# A nanobody against a TusA family sulfurtransferase

The surface that this nanobody covered on its target, a sulfurtransferase TusA family protein from Pseudomonadota, consisted of several strands and their adjoining loops. It offered exposed backbone, small hydrophobic side chains and charges of both signs.

Target sequence: MGLFNRKAAPTAAVSTAPAAQVTLEDGNTYTISRVVDVLGDSCPRPQLMTKKALNEAASGAVIEVKVDNPTSMEALPTVMAAVNGTHLATLKADRYWRVFVRKN

Starting nanobody: QVQLVESGGALVQPGGSLRLSCAASGFTSRYYVMRWYRQAPGKEREWVAGIYSYSSSGKYEDSVKGRFTISRDDARNTVYLQMNSLKPEDTAVYYCAKTVYLESGSTETYWGQGTQVTVSS

This is the structural model for those sequences.
């Protein structure tokens, strides 16, 4: 065994993206054009507000939905076809989920 | 002080298997995505696979689907890339990257130094 890294104990380089961007599992960084805040809401309001935002969105726009109702969170990917959208990811935060969707 | 350290790169024959490891230390965030990238000589770095900290399964670039599996061991703060059915075109330096999601909504991305995988007879 030997050290094949020519730099002493390499420190990983840091880059930072602002809150208006998100880097997802697919290796892409998306600009968030709109945040839909449905914290405290139950079905069907999170789904309705998400559909409304996607219907208003330009093609390619990425929307973040903040939702804390588990049933609503799980339902959001299932409504994407009706609004010509794509579910990109659902990320867990401490007290809610960040659901990222894109208008096709 | 944070660190990402890749290991497991080797010379293997076509059709062989390798498991790469990415050990993370010094990180405190529970919310992150781990990603594997690779860079072949003369080519741009390309995304290979990724897994979110609360996902049970990963996402994969099309050319590696069915052959590569990303997984995580939370107790050891380590992410793995199991590479099966290796081909000469998989020859590259493999890098892990960790993106942490801050409470502000912003992100920080950290890169390892890479581990060499060579697939050759």
């Amino acid at each position: 065994m030997g050290l094949f890294n020519r730099k002493a104990a390499p420190t990983a380089a840091v880059s930072t993206a602002p809150a208006a961007q998100v880097t997802l599992e697919d290796g892409n960084t998306y600009t968030i054009s709109r945040v839909v805040d449905v914290l405290g809401d139950s079905c069907p309001r999170p789904q309705l507000m998400t559909k409304k935002a996607l219907n208003e969105a330009a093609s390619g726009a990425v929307i973040e939905v903040k939702v804390d109702n588990p049933t609503s969170m799980e339902a959001l990917p299932t409504v994407m076809a009706a609004v010509n959208g794509t579910h990109l990811a659902t990320l867990k935060a401490d007290r809610y989920w960040r659901v990222f969707v894109r208008k096709n | 002080q944070v660190q990402l350290v890749e290991s497991g790169g080797a010379l293997v024959q076509p059709g062989g298997s390798l498991r790469l490891s990415c050990a993370a230390s010094g990180f405190t965030s529970r919310y992150y995505v781990m990603r594997w990238y690779r860079q072949a000589p003369g080519k741009e770095r390309e995304w290979v696979a990724g897994i979110y900290s609360y996902s049970s399964s990963g996402k994969y670039e099309d050319s590696v689907k069915g052959r590569f599996t990303i997984s995580r061991d939370d107790a050891r703060n380590t992410v793995y890339l199991q590479m099966n059915s290796l081909k000469p075109e998989d020859t590259a330096v493999y890098y892990c990257a960790k993106t942490v999601y801050l409470e502000s909504g912003s992100t920080e991305t950290y890169w390892g130094q890479g581990t060499q995988v060579t697939v050759s007879s």

All structures and binding outcomes here were predicted by computation, and none was measured in an experiment. Residues are numbered sequentially along each chain, without an antibody numbering scheme.

In the starting model, the nanobody's binding loops CDR1 and CDR2 gathered around target Glu25 and the stretch from Leu91 to Asp94. CDR3 ran alongside the target's N-terminal segment, pairing backbone to backbone with Ser15 and Ala17.

## Design 1: Thr99Arg

Thr99Arg, in CDR3, was predicted to weaken binding relative to the start. The threonine had only grazed target Thr23, and with arginine the nanobody could not be placed reliably. A long, charged side chain may have been hard to accommodate there. The starting design was retained.

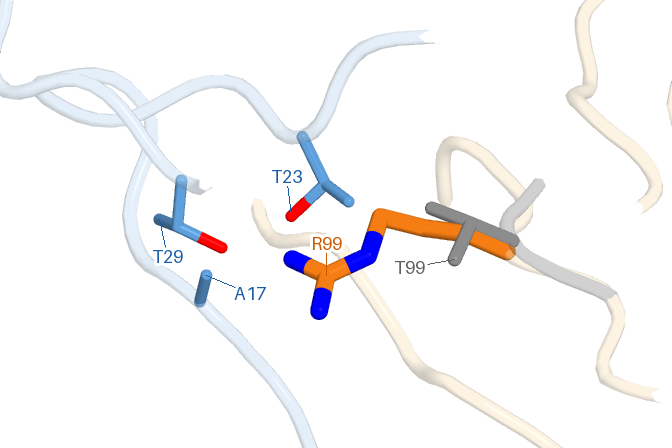
Thr99Arg overlaid on the earlier pose, with the old side chain in gray, the new one in orange, and target Ala17, Thr23 and Thr29 in blue. In every panel, a dashed line is a polar contact in that particular model; some don't hold up in repeat predictions, and the text doesn't count them.

## Design 2: Tyr31Arg

Predicted binding was also weaker with Tyr31Arg in CDR1, so the start remained the best design so far. The tyrosine had rested against target Lys92, Ala93 and Asp94, hydrogen bonding to Asp94 and to the loop's backbone. Arginine could in principle pair with the aspartate, but no dependable complex emerged, suggesting that the ring's fit mattered more than an opposite charge.

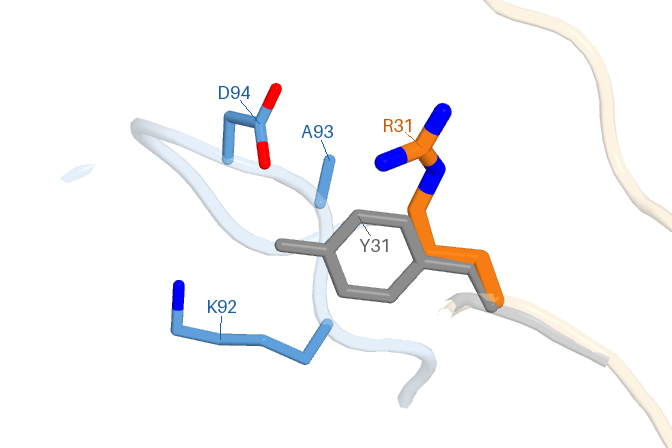
Tyr31Arg overlaid on the earlier pose beside target Lys92, Ala93 and Asp94.

## Design 3: Gly105Glu

The modelled interface improved with Gly105Glu in CDR3. Glycine, lacking a side chain, had merely brushed target Pro18, Ala19, Gln21 and Arg98. Glutamate formed salt bridges with target Lys66 and Arg98, lay against the arginine and hydrogen bonded to Tyr96. These gains apparently outweighed repulsion from the nearby target Glu64. This became the best design so far.

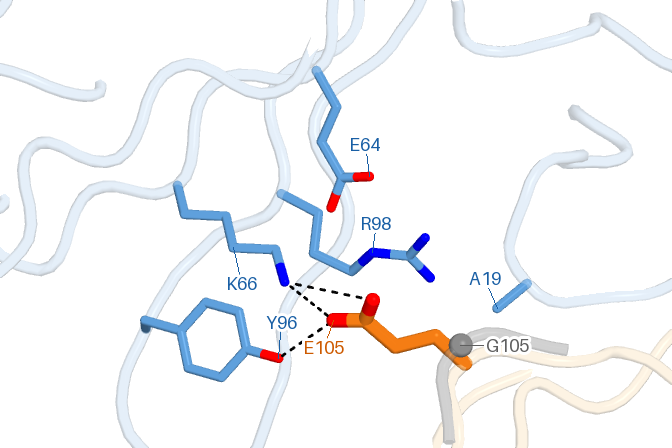
Gly105Glu with target Glu64, Lys66, Tyr96 and Arg98.

## Design 4: Lys59Arg

Lys59Arg, in CDR2, was predicted to be severely damaging and was dropped. Lysine had lain against target Glu25 and donated a hydrogen bond to the backbone of Leu88. Arginine preserved the charge, yet the nanobody's position became uncertain. Its broad, flat guanidinium group may not have fitted where a compact amine did.

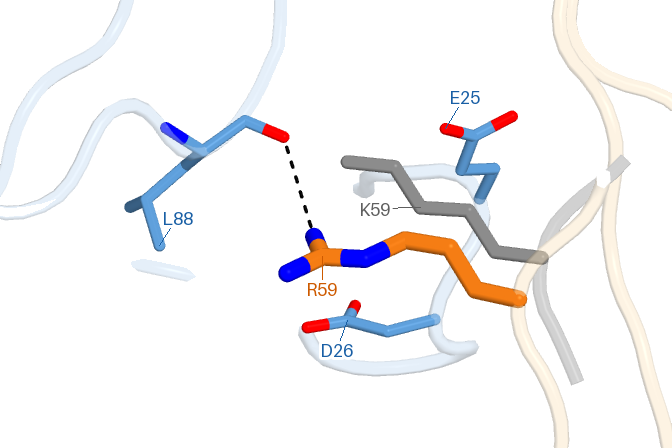
Lys59Arg near target Glu25, Asp26 and Leu88.

## Design 5: Thr109Gly

With Thr109Gly in CDR3, predicted binding was much weaker, and threonine stayed. Its backbone had hydrogen bonded to that of target Ser15, whereas the variant had no well-defined binding mode. Glycine can make the same bond, so the cause was probably conformational: branched threonine favors an extended strand, while glycine lets the chain flex.

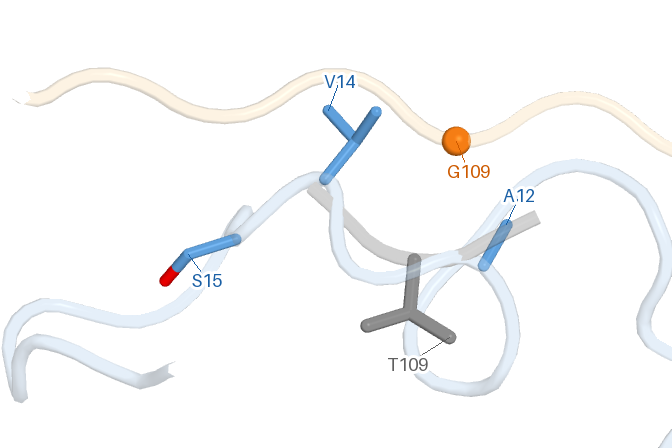
Thr109Gly alongside target Ala12, Val14 and Ser15.

## Design 6: Glu105Gln

Glu105Gln was predicted to weaken binding greatly and was not kept. Glutamine has nearly the shape of glutamate and can still hydrogen bond, but it cannot form salt bridges with target Lys66 and Arg98. The variant could not be docked with confidence, which pointed to the negative charge as the useful feature.

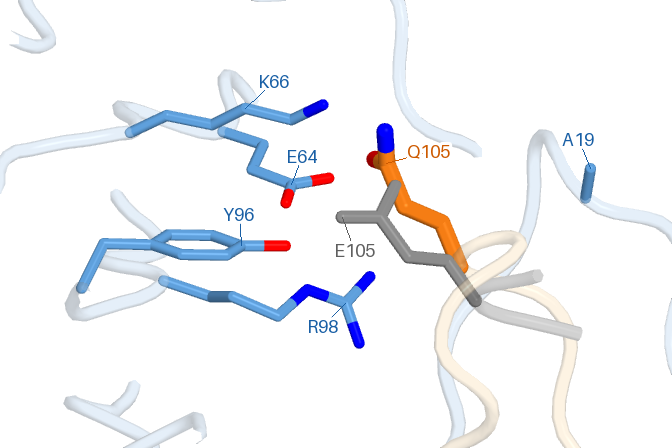
Glu105Gln facing target Glu64, Lys66, Tyr96 and Arg98.

## Design 7: Tyr110Phe

The modelled interface deteriorated sharply with Tyr110Phe in CDR3, so tyrosine was retained. It had contacted target Ala12 and Val14, and removing its hydroxyl left the complex unresolved. That hydroxyl had shown no hydrogen bond to the target, so the contacts did not explain the loss.

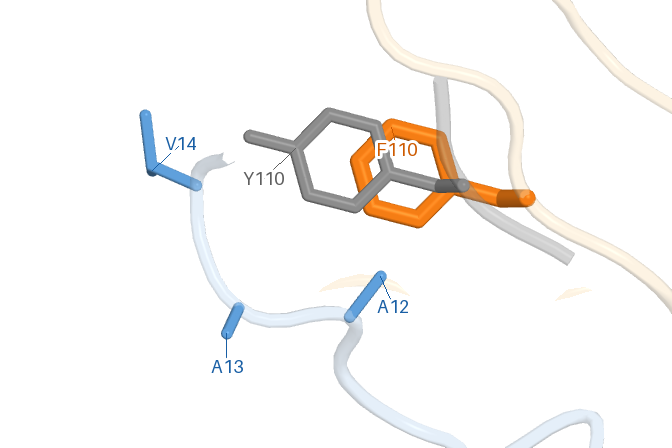
Tyr110Phe beside target Ala12, Ala13 and Val14.

## Design 8: Glu105Phe

Glu105Phe was predicted to be highly damaging and was discarded. An aromatic ring can stack against arginine or tyrosine, and the target offered Arg98 and Tyr96, but no trustworthy arrangement resulted. Stacking presumably could not replace the glutamate's salt bridges and hydrogen bond.

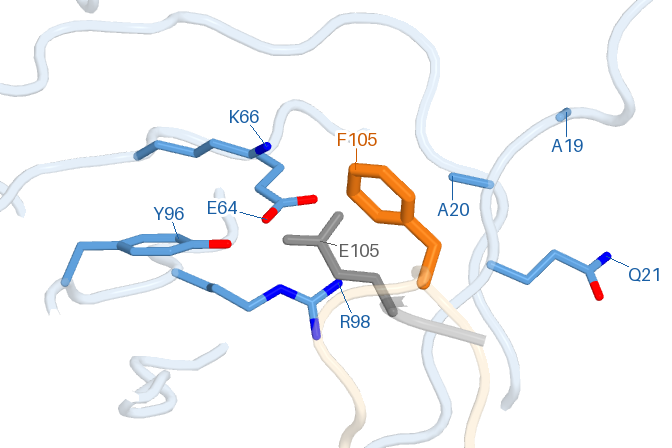
Glu105Phe among target Glu64, Lys66, Tyr96 and Arg98.

## Design 9: Val33Leu

Val33Leu, in CDR1, made predicted binding far weaker, and valine remained. It had sat against target Glu25, while the leucine variant found no reliable placement. Binder Trp47, Tyr52 and Lys59 also converged on that glutamate, so there may have been little room for a longer side chain.

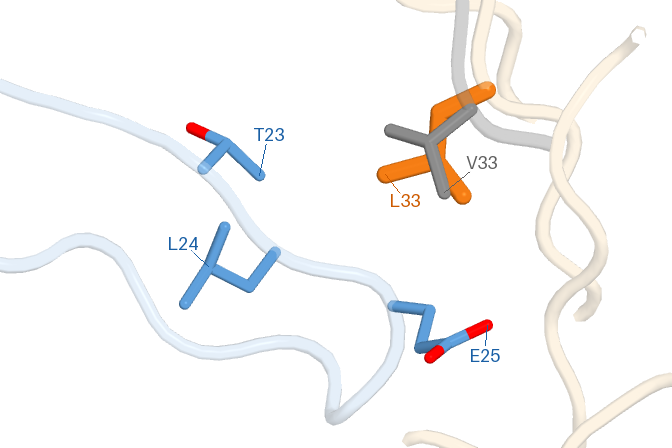
Val33Leu next to target Thr23, Leu24 and Glu25.

## Design 10: Tyr54Asp

The CDR2 mutation Tyr54Asp was predicted to weaken binding substantially and was set aside. Tyrosine had made only glancing contact with target Lys92 in the best design so far. Although aspartate might have attracted the lysine, the variant's binding mode was uncertain. So light a contact did not account for so large a loss.

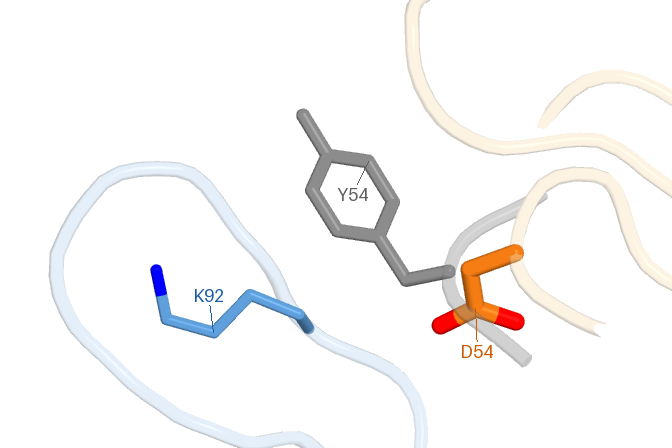
Tyr54Asp with target Lys92.

## Design 11: Glu105Tyr

With Glu105Tyr, the modelled interface deteriorated markedly. Tyrosine offered a hydroxyl for hydrogen bonding but no charge for target Lys66 or Arg98, and the nanobody again lacked a convincing position. Glycine, glutamine, phenylalanine and tyrosine had all fared worse than glutamate, consistent with a preference for an acid. Design 3 remained the best design so far.

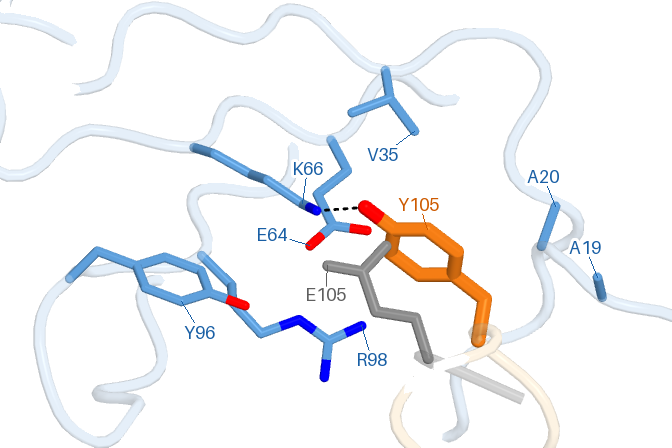
Glu105Tyr near target Val35, Glu64, Lys66, Tyr96 and Arg98.

## Design 12: Thr107Glu

Thr107Glu, in CDR3, was predicted to strengthen binding greatly. Threonine had contributed only a backbone hydrogen bond with target Ala17. Glutamate kept that bond, extended along target Ala17, Val22 and Thr23, and hydrogen bonded to both the backbone and the side chain of Thr23. Its length probably let it cover nonpolar surface while delivering the carboxylate to these partners.

Elsewhere, binder Val33 gained contact with target Leu24. Binder Tyr31 lost its bond to the target's Asp94 backbone, binder Ser106 left target Pro18, and binder Glu105 gave up its salt bridge with target Arg98, which thus appeared dispensable. Glu107 was carried forward with Glu105.

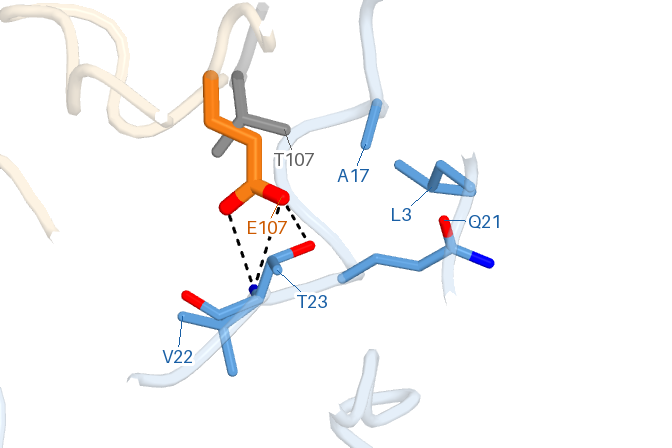
Thr107Glu alongside target Ala17, Gln21, Val22 and Thr23.

## Design 13: Glu107Leu

Predicted binding was far weaker after Glu107Leu, and glutamate stayed. Leucine could in principle cover target Ala17 and Val22, but its side chain cannot hydrogen bond to Thr23. No dependable complex was obtained, suggesting that nonpolar contact alone was insufficient.

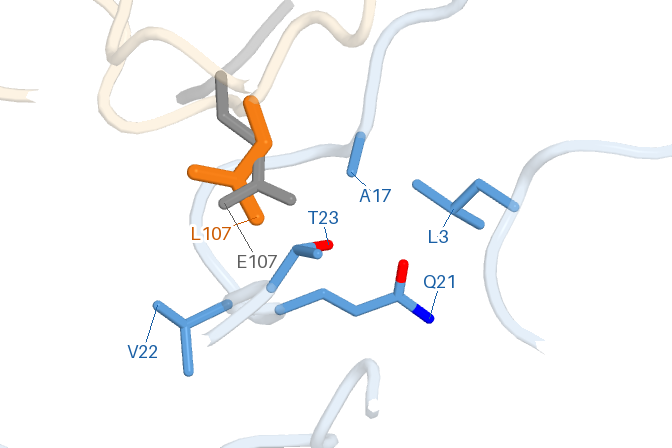
Glu107Leu overlaid on the earlier pose near target Ala17, Gln21, Val22 and Thr23.

## Design 14: Arg35Tyr

Arg35Tyr, in CDR1, was predicted to be advantageous. Arginine had leaned against target Glu25 without forming a salt bridge. Tyrosine maintained that contact, also met target Leu24 and hydrogen bonded to its backbone. A rigid ring with a polar tip seemed to suit this spot better than a flexible positive charge.

Binder Tyr52 gained a hydrogen bond from its backbone to target Glu25, while binder Val33 lost contact with target Leu24 and binder Lys59 lost its bond to target Leu88. Tyr35 joined Glu105 and Glu107 in the best design so far.

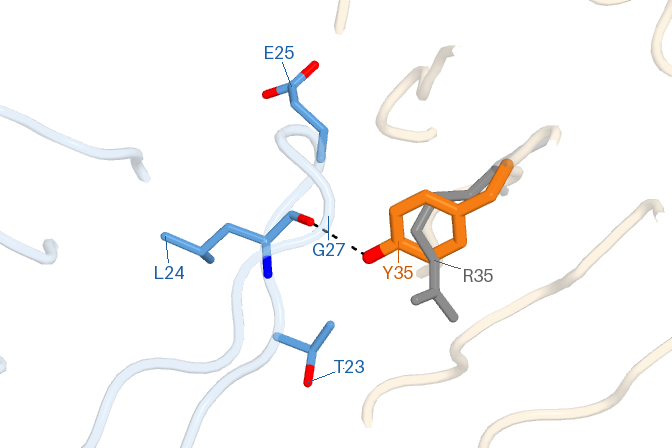
Arg35Tyr with target Thr23, Leu24, Glu25 and Gly27.

## Design 15: Glu107Asp

Glu107Asp was predicted to be very damaging and was not adopted. Aspartate, one methylene shorter, still bonded to the backbone of target Thr23, but it lost the bond to that side chain and the close fit against Ala17, Val22 and Thr23. Binder Glu105 also lost its contacts with target Tyr96 and Arg98 and its proximity to Glu64. Since the charge was unchanged, reach was the likely difference.

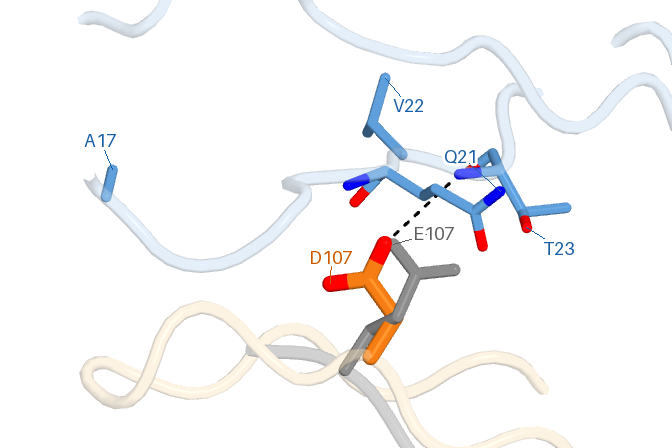
Glu107Asp beside target Ala17, Gln21, Val22 and Thr23.

## Design 16: Tyr110Glu

Tyr110Glu was predicted to be tolerated, with about the same binding, and Design 14 kept its place. Tyrosine had touched target Val14, whereas glutamate found no lasting partner and the nanobody shifted. The contacts did not explain why this drastic change cost less than phenylalanine had, though the two were tested in different backgrounds.

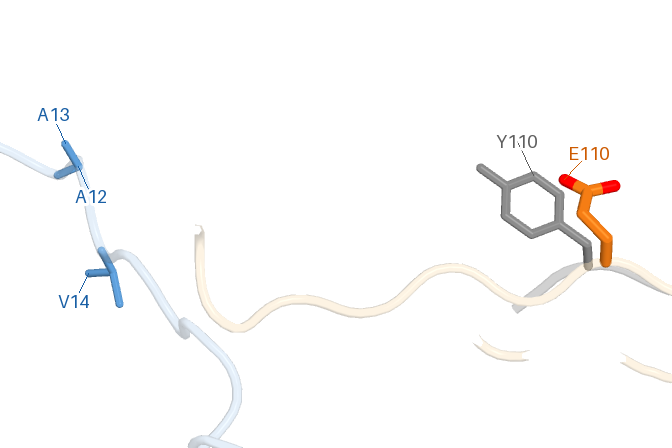
Tyr110Glu near target Ala12, Ala13 and Val14.

## Design 17: Arg30Asp

Arg30Asp, in CDR1, left predicted binding essentially unchanged and was not carried forward. The arginine's salt bridge with target Asp94 disappeared, and aspartate made no persistent contact. That bridge probably contributed little, as is common when water competes for both charges.

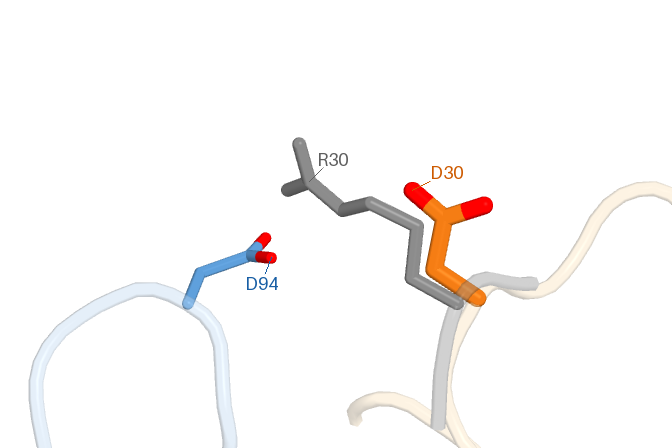
Arg30Asp with target Asp94.

## Design 18: Tyr54Asp

Tried again, now on Design 14, Tyr54Asp was predicted to weaken binding severely and was rejected. Here the tyrosine had rested against target Lys92. Aspartate held no stable contact, and the nanobody moved on the target. The ring may have helped to orient CDR2, which would fit the loss in both backgrounds.

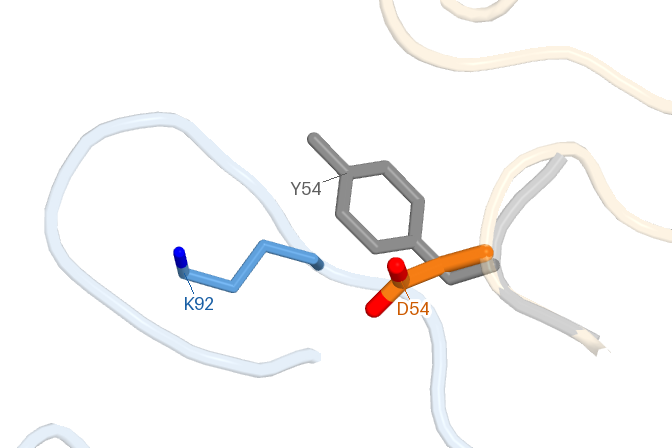
Tyr54Asp beside target Lys92.

## The best design: Arg35Tyr/Gly105Glu/Thr107Glu

Design 14 was the best overall, with a confidently modelled interface and far stronger predicted binding than the start.

Final nanobody: QVQLVESGGALVQPGGSLRLSCAASGFTSRYYVMYWYRQAPGKEREWVAGIYSYSSSGKYEDSVKGRFTISRDDARNTVYLQMNSLKPEDTAVYYCAKTVYLESESEETYWGQGTQVTVSS

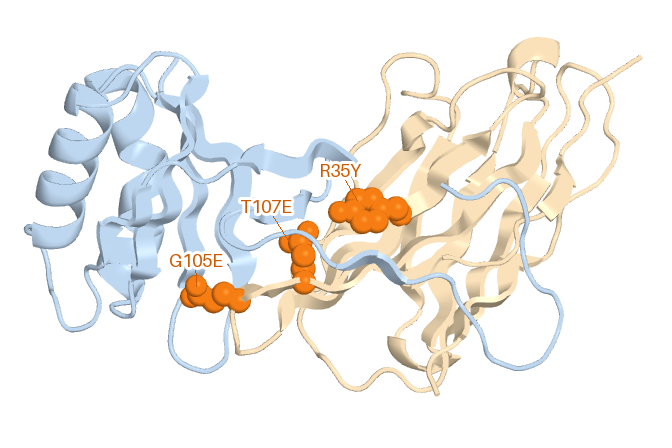
The whole complex, with the target in pale blue, the nanobody in pale orange, and the side chains of Tyr35, Glu105 and Glu107 as orange spheres.

## What the predictions favored

In CDR3, the predictions favored glutamate at positions 105 and 107, apparently for different reasons. Glu105 supplied a negative charge beside target Lys66 and Arg98, while Glu107, the largest gain, had the length and polar tip to engage target Thr23. Threonine was preferred to glycine at 109, where the backbones paired.

In CDR1 and CDR2, they favored tyrosine at 35 against target Leu24 and Glu25, and at 31 and 54 against the target stretch from Lys92 to Asp94. Around target Glu25, they preferred a compact valine at binder position 33 and lysine at 59.

The changes to avoid were neutral residues at binder position 105, shorter or purely nonpolar ones at 107, aspartate at 54, and arginine at 31 or 99. Position 30 tolerated charge reversal, and 110 accepted glutamate. Chemical similarity was no guarantee of safety: Val33Leu, Lys59Arg, Glu107Asp and Tyr110Phe were each predicted to be severely damaging.